An arginine stood in a loop of our target, between an isoleucine and a threonine, offering a positive charge amid short helices and an exposed N-terminus. The target was a helix-turn-helix domain-containing protein from Agathobaculum, possibly just one domain of it.

Here is the target: MQEGLGVRLRRLRISQGLKQSSVAKSVGVKNGTISAYENGIRTPSFVTLTKLAEVYGVSVDYLIGNEYKNETVFSHLHGWQREFVVEVANLLIHKYDR

And here is the antibody Fv we began with: VH: QVQLQQSGPGLVKPSGTLSLTCAVSGASISGFYVWSWVRQSPGRGLEWIGGIYGDGSANYSPSLKSRVTMSVDQPKNQFSLHLTSVTAADTAVYYCARFSDDVDYWGQGTLVTVSS VL: DIQLTQSPSSLSVSVGDRVTITCRASQATDSESAWYQQKPGKAPKLLLYADDKLYSGVPSRFSGSGSGTDFTLTISSLQPEDFATYYCQHVYDGLFFGGGTKVEIK

Co-folded model of the target and the binder:
């Protein structure tokens, strides 16, 4: 019954009545790139994943599934490490059209 | 460091099934990444076969999807490729890979020859 | 499906030459391009992603550019270790690769 990241991304977009072009502009990627994520062809970077979560109004944990809460990338970052990763992500988001 | 190590037979009989396995170290296959297979035939260049998530959901190249399946073994941290009804046209070097926006990892490649 | 046409299919060049490889998509994918280098017996190695960004450890003599359906890889001054085959990549309803450009020593 589990579904991949791409299926969740597509379902969220359709349920909110958004076009792929609108989402692409909001996260700073090209249209074909949103399609690639939704079809399970390529994985978004962590920065882009964070922006997708923000656009859809959900948590990153929701996008990657509850069963992925023990994903070592997130579970091993504490305190200043998390703040640093968020700061790097914000710099990358700004670079791409903000 | 993420590393991808391939295994599987390099010789397959026509009409048989090509089966390859990719062992992942340095990352969990249960994460949110898609794990891919690509092949390279002499003179044809590179061809994407498909990708699979750690939960077993997969997407396959339209040209191959009638003959291809992929699977994940989460306990072993491995994913596998199965291509049925092979012919000489399926002779190629097969690579497992993980593709993302800014970093790729590739297996070492396995030459699979389809011959009697 | 899209086709990626690389030009030229091969080059015979000398150390120090400027090399330009082009990749044309049969239709606009509106996605980002990447470039790979491959030496015999080895897996392809990422050189450029997101159209023009250098992958970690790739020398600055490599550069990329392009828009729409036309993309280029440029090597400003070819070095002995740059003799290899180069592939462009695009994303559409799959991952698509160009046919390759073999760069050989003259």
């Amino acid at each position: 019954m589990q579904e991949g990241l791409g299926v969740r991304l597509r379902r969220l977009r359709i349920s909110q009545g958004l076009k792929q072009s609108s989402v692409a502009k909001s996260v700073g990627v090209k249209n074909g790139t949103i399609s690639a994520y939704e079809n399970g062809i390529r994985t978004p970077s962590f920065v882009t994943l964070t922006k997708l979560a923000e656009v859809y109004g959900v948590s990153v944990d929701y996008l990657i599934g509850n069963e992925y809460k023990n994903e070592t990338v997130f579970s091993h970052l504490h305190g200043w490490q998390r703040e640093f990763v968020v700061e790097v992500a914000n710099l990358l988001i700004h670079k791409y059209d903000r | 460091q993420v590393q991808l190590q391939q295994s599987g037979p390099g010789l397959v009989k026509p009409s048989g099934t090509l089966s390859l396995t990719c062992a992942v170290s340095g990352a969990s296959i249960s994460g949110f990444y898609v794990w891919s297979w690509v092949r390279q035939s002499p003179g044809r260049g590179l061809e994407w076969i498909g990708g699979i998530y750690g939960d077993g959901s997969a997407n396959y190249s339209p040209s191959l999807k009638s003959r291809v399946t992929m699977s994940v073994d989460q306990p072993k941290n491995q994913f596998s490729l199965h291509l049925t009804s092979v012919t000489a046209a399926d002779t190629a070097v097969y690579y497992c890979a993980r593709f993302s926006d800014d970093v790729d990892y590739w297996g070492q490649g396995t030459l699979v020859t389809v011959s009697s | 499906d899209i086709q990626l046409t690389q030009s030229p299919s091969s080059l015979s060049v000398s150390v120090g030459d400027r090399v330009t490889i082009t990749c044309r998509a049969s239709q606009a994918t509106d996605s980002e391009s990447a470039w790979y280098q491959q030496k015999p017996g080895k897996a392809p190695k990422l050189l450029l992603y997101a159209d023009d960004k250098l992958y970690s450890g790739v020398p600055s003599r490599f550069s990329g550019s392009g828009s729409g359906t036309d993309f280029t890889l440029t090597i400003s001054s070819l070095q002995p270790e740059d003799f290899a085959t180069y592939y462009c990549q695009h994303v559409y309803d799959g991952l698509f690769f160009g046919g390759g450009t073999k760069v050989e020593i003259k």

Every structure and binding effect you will hear about was computed, not observed. Numbering runs sequentially along each chain; binder residues are called heavy or light, and all others belong to the target.

That arginine, Arg42, formed a salt bridge with heavy Asp101. Heavy CDR-H1 lay against neighbouring Thr43, CDR-H2 reached the N-terminus, and the light chain covered Lys30 and Ile41. Each step tried one mutation on the template, meaning the best design so far.

We began with heavy G54A, and the predicted result was an improvement in binding. Neither glycine nor alanine at this CDR-H2 position touched the target steadily, so contacts did not explain the gain. Perhaps the small methyl group restrained the loop. This became the template.

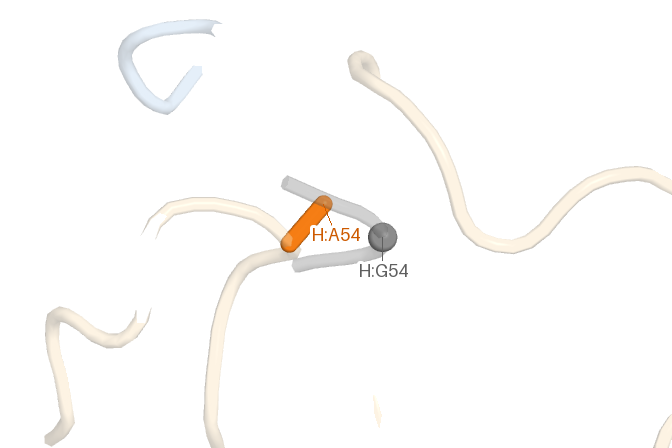
Heavy G54A, with no target residue near enough to draw; close-ups show the old side chain in gray, the new one in orange and target residues in blue. Here and below, any dashes link polar atoms that lie close in one sampled model; the description keeps to bonds found in a majority of the models.

With light L95F, the modelled association seemed to deteriorate. Leucine and phenylalanine both rested against Ile41 from CDR-L3, and heavy Phe32 even gained Phe46. The flat ring may have fitted that branched side chain less well, and we kept leucine.

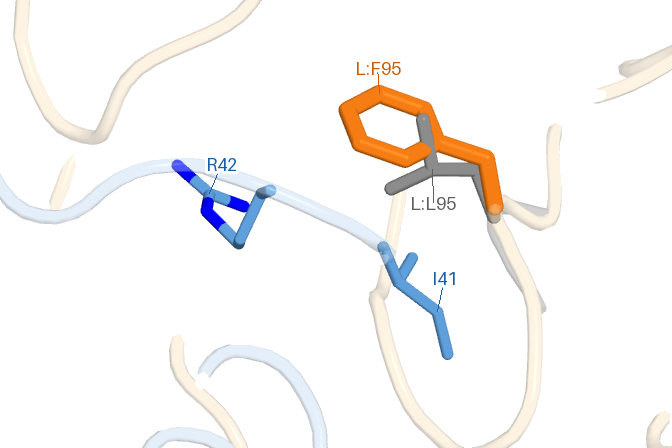
Light L95F, with target Ile41 and Arg42.

When heavy A54F was introduced, predicted binding declined. The ring found no steady partner. Elsewhere, heavy Ser100 lost its backbone hydrogen bond to Arg42, although other contacts formed, including heavy Phe99 with Arg42. The extra bulk may have disturbed neighbouring loops, and alanine stayed.

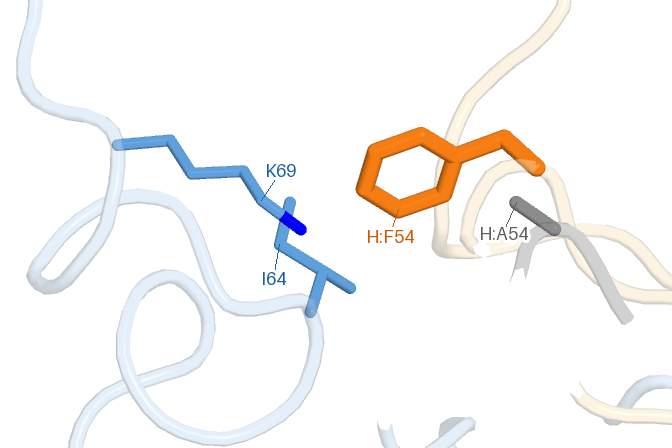
Heavy A54F, with target Ile64 and Lys69.

Giving the binder light G94P brought essentially no change in computed binding. Proline, like glycine, only grazed Ile41 from CDR-L3. Light Asp30 and Ser31 let go of Gly32, while heavy Asp55 gained a hydrogen bond to the Glu3 backbone, among other exchanges that may have cancelled out. The template stood.

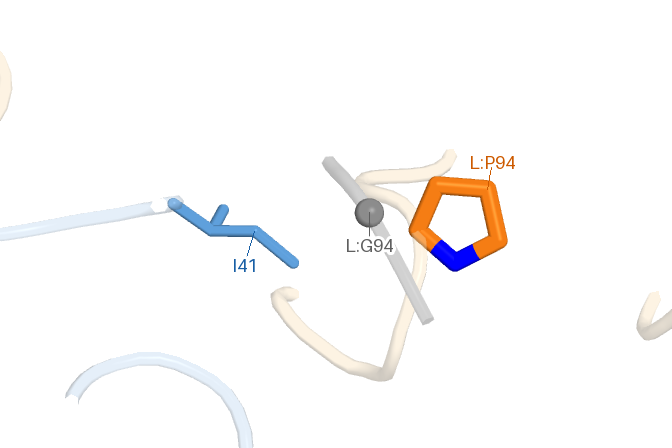
Light G94P beside target Ile41, with the old binder laid onto the new pose.

With heavy S100Q, the predicted association seemed to improve. In CDR-H3, serine had touched Thr43 and made a backbone hydrogen bond to Arg42. Glutamine gave up that bond but lay along Thr43, Pro44 and Ser45, hydrogen-bonding to the Pro44 backbone, while heavy Phe32 gained Phe46. A longer polar side chain probably suited this exposed backbone. We carried it forward.

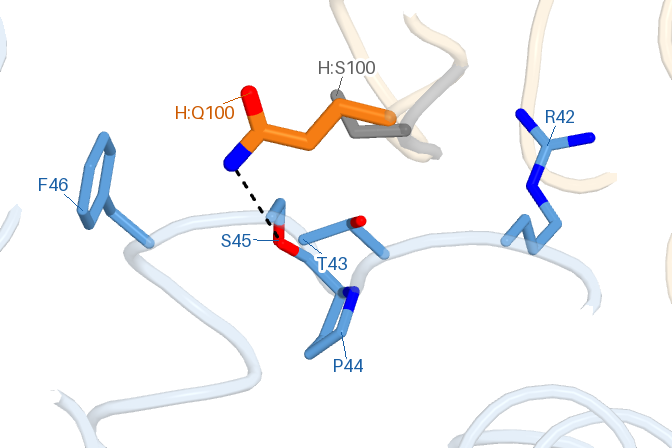
Heavy S100Q with target Arg42 through Phe46, the old binder laid onto the new pose.

When heavy Y53L went into the template, predicted binding fell sharply. This CDR-H2 tyrosine had covered Gly4, Leu5 and Gly40 and hydrogen-bonded to the Gly6 backbone. With leucine, the complex could not be placed reliably. Glycines leave backbone open to a flat ring with a polar tip, and leucine offered neither feature. Tyrosine stayed.

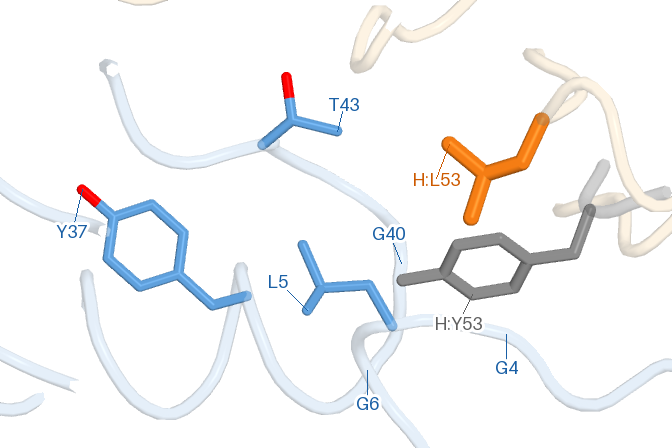
Heavy Y53L, with target residues including Gly4, Leu5, Gly6 and Gly40.

Taking on heavy Y33F gave an improvement in expected binding. The CDR-H1 ring kept Thr43 and now also met Tyr68, while heavy Ser30 reached Glu67. The hydroxyl had shown no hydrogen bond to the target, and removing it may have let the ring settle against an aromatic neighbour. This became the template.

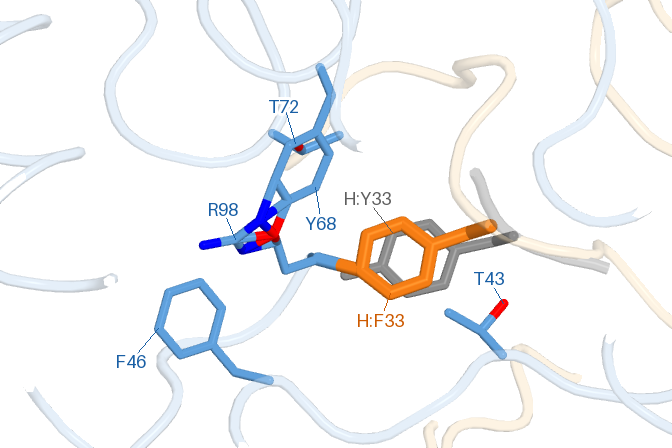
Heavy Y33F, with target residues including Thr43, Phe46 and Tyr68.

With heavy F32G, the modelled association seemed to deteriorate badly. This CDR-H1 phenylalanine had nestled among Leu5, Thr43, Leu49, Ile64 and Tyr68; glycine merely brushed Leu5, Thr43 and Ile64. The pose moved, and heavy Gly31 lost its backbone hydrogen bond with Leu5. New contacts elsewhere apparently could not make up for emptying a largely hydrophobic pocket, so we kept the ring.

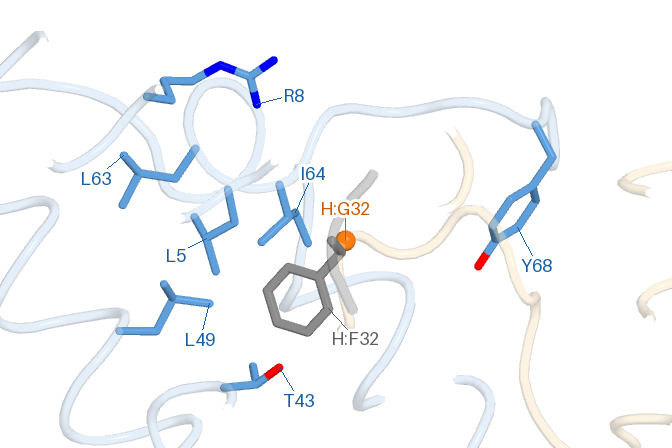
Heavy F32G, with target residues including Leu5, Thr43, Leu49, Ile64 and Tyr68.

When heavy Y53R was introduced, computed binding dropped steeply, and no trustworthy arrangement emerged. Arginine could donate hydrogen bonds but, like leucine, lacked an aromatic ring to lay over Gly4, Leu5 and Gly40. That shared absence may explain both results. The template was unchanged.

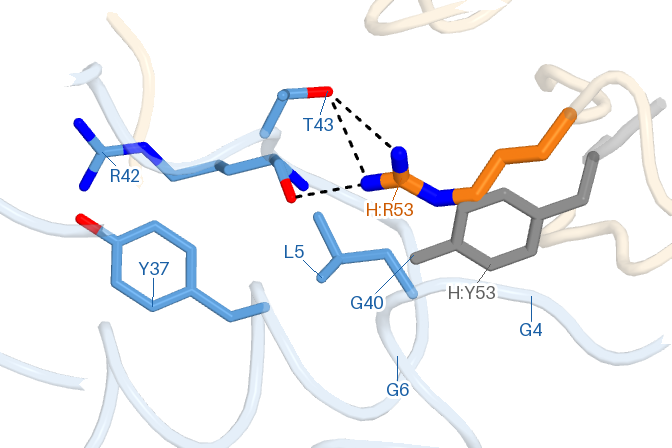
Heavy Y53R, with target residues including Gly4, Leu5, Gly6 and Gly40.

Heavy R98Q resulted in a predicted loss of binding. Neither residue, at the base of CDR-H3, held steady contact with the target. Yet the pose shifted: heavy Asp101 gained a hydrogen bond to Thr48, while CDR-H1 lost contacts with Leu5, Arg42 and Glu67. The effect looked indirect, and arginine stayed.

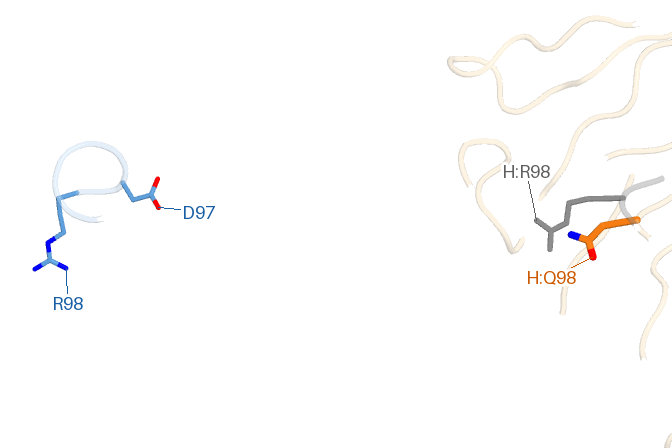
Heavy R98Q, with the target's Asp97 and its own Arg98.

With heavy D101L, the predicted association seemed much weaker. This CDR-H3 aspartate had paired with Arg42, hydrogen-bonded to Tyr37 and the Ser45 backbone, and touched Pro44. Leucine kept only the backbone hydrogen bond with Thr43 and contact with Ser45, while light Gln89 picked up Arg42. A bulky, greasy side chain probably fitted this polar niche poorly, and we set it aside.

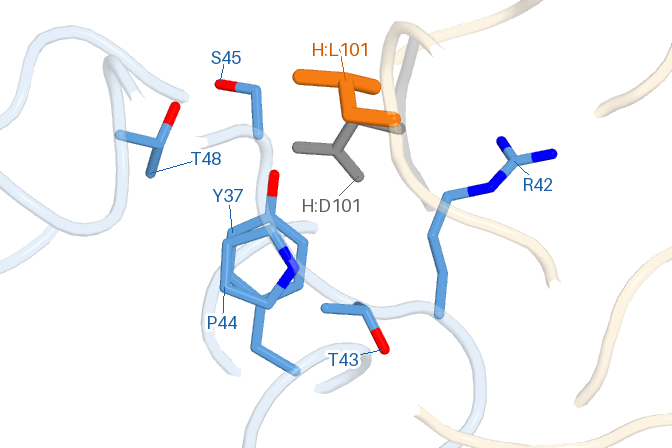
Heavy D101L, with target residues including Tyr37, Arg42, Thr43 and Ser45.

When heavy Y105K entered the template, modelled binding declined heavily. The tyrosine at the end of CDR-H3 had leaned on Asp97, and lysine, despite its complementary charge, made no lasting contact. The ring may have supplied a broad surface or supported its own loop. We retained it.

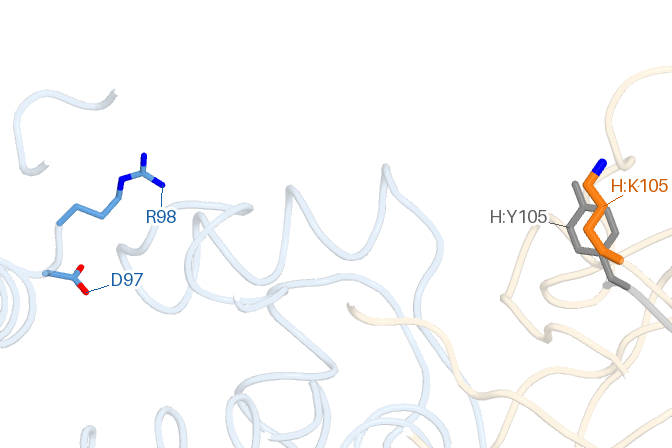
Heavy Y105K, with target Asp97 and Arg98.

Giving the binder heavy R98N produced a loss of computed binding. Again the position had no steady partner before or after. Heavy Gln100, however, lost Thr43 and its hydrogen bond to Pro44, and heavy Gln74 lost Met1. Asparagine may have unsettled CDR-H3, and the template stood.

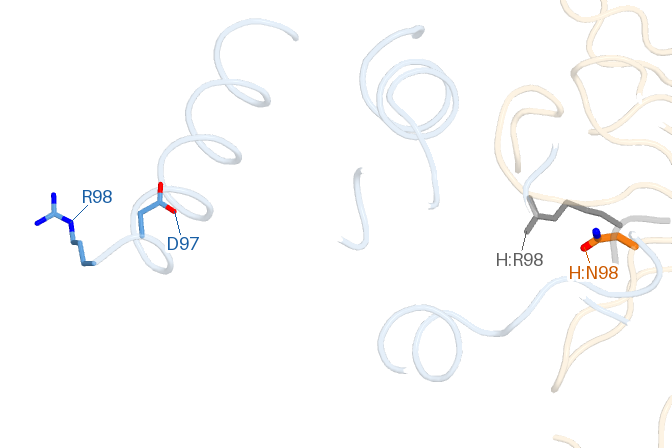
Heavy R98N, with the target's Asp97 and Arg98.

With light G94W, the expected association seemed to deteriorate severely. Glycine had only skimmed Ile41, and with tryptophan the binding geometry became uncertain. Since proline had been tolerated, size was a likelier problem than lost flexibility. Glycine stayed.

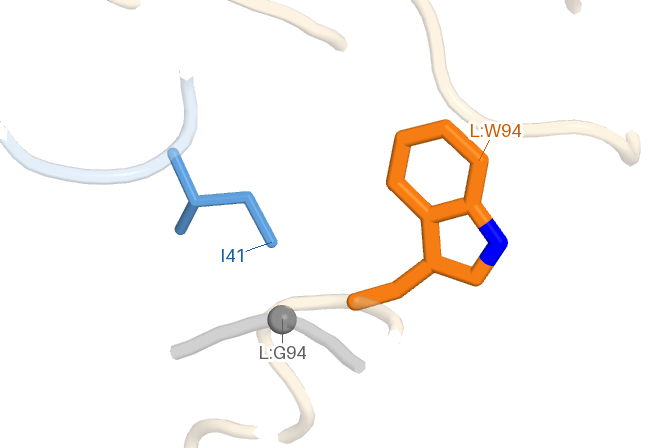
Light G94W, with target Ile41.

When heavy R98G was introduced, predicted binding held steady, and the template was kept. Glycine, like arginine, made no consistent target contact. The positive charge therefore looked dispensable, and the contacts at this position did not explain why glycine was tolerated when the two amides were not.

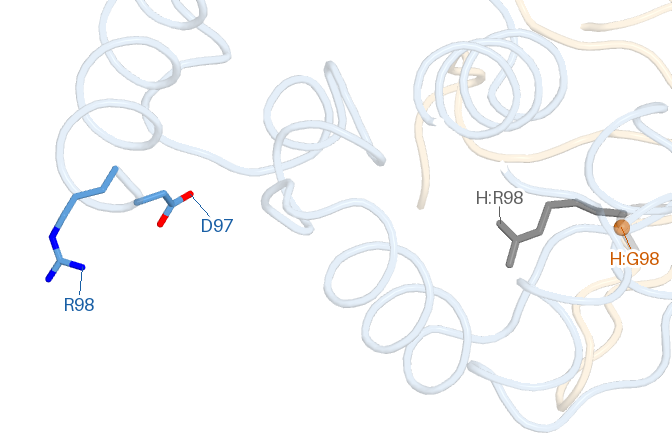
Heavy R98G, with the target's Asp97 and Arg98.

Taking on heavy D101A brought about no change in modelled binding. Alanine lost the salt bridge and the hydrogen bonds to Tyr37 and Ser45, but kept the Thr43 backbone bond and contact with Pro44 and Ser45. Light Gln89 bonded to Arg42, as it had with leucine. So leucine's penalty probably came from its bulk more than from the missing charge. With nothing gained, aspartate stayed.

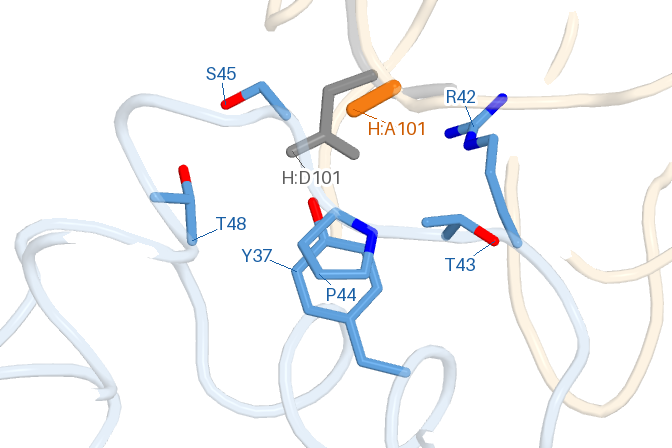
Heavy D101A, with target residues including Tyr37, Arg42, Thr43, Pro44 and Ser45.

With heavy D102S, the predicted association seemed far poorer. This CDR-H3 aspartate had simply rested against Ser45, yet the serine variant yielded no dependable pose. That modest contact hardly explained the loss, though a role in shaping the loop was possible. We kept aspartate.

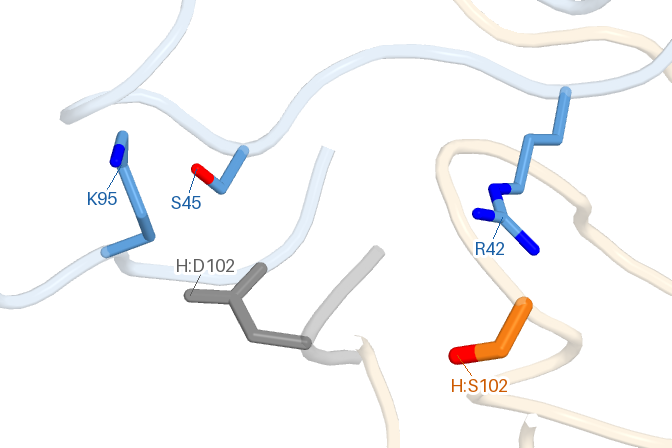
Heavy D102S with target Arg42, Ser45 and Lys95, the variant laid onto the earlier design's pose.

The best design overall carried heavy G54A, S100Q and Y33F. It was predicted to bind far better than the starting antibody, with a confidently modelled interface.

Here is its sequence: VH: QVQLQQSGPGLVKPSGTLSLTCAVSGASISGFFVWSWVRQSPGRGLEWIGGIYADGSANYSPSLKSRVTMSVDQPKNQFSLHLTSVTAADTAVYYCARFQDDVDYWGQGTLVTVSS VL: DIQLTQSPSSLSVSVGDRVTITCRASQATDSESAWYQQKPGKAPKLLLYADDKLYSGVPSRFSGSGSGTDFTLTISSLQPEDFATYYCQHVYDGLFFGGGTKVEIK

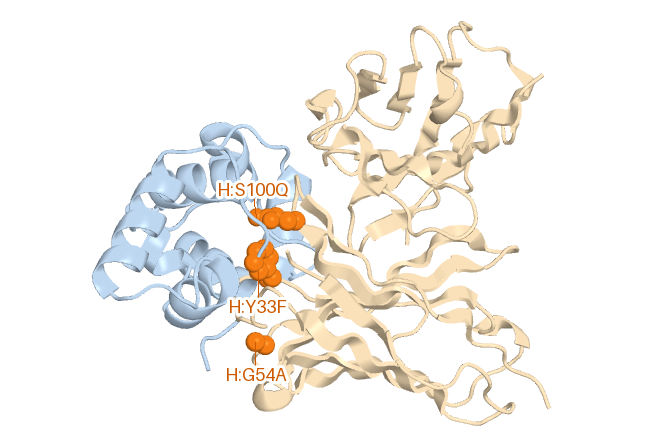
The whole final complex, with the target in pale blue, the binder in pale orange and side chains that differ from the start as orange spheres.

So what did this target want? The predictions favored aromatic rings: phenylalanine at heavy 32 in the pocket lined by Leu5, Leu49 and Ile64, phenylalanine at heavy 33 against Thr43 and Tyr68, and tyrosine at heavy 53 over the glycine-rich surface and at heavy 105 by Asp97. Along Thr43 to Ser45, they favored backbone hydrogen bonding, with glutamine at heavy 100 and aspartate at heavy 102. Heavy 101 accepted aspartate or alanine, so the conspicuous salt bridge to Arg42 appeared optional.

At the margins, the predictions preferred alanine at heavy 54, arginine or glycine at heavy 98, glycine or proline at light 94, and leucine at light 95. They argued against stripping away those aromatic rings, putting glutamine or asparagine at heavy 98, and adding bulk at heavy 54, heavy 101 or the light positions beside Ile41.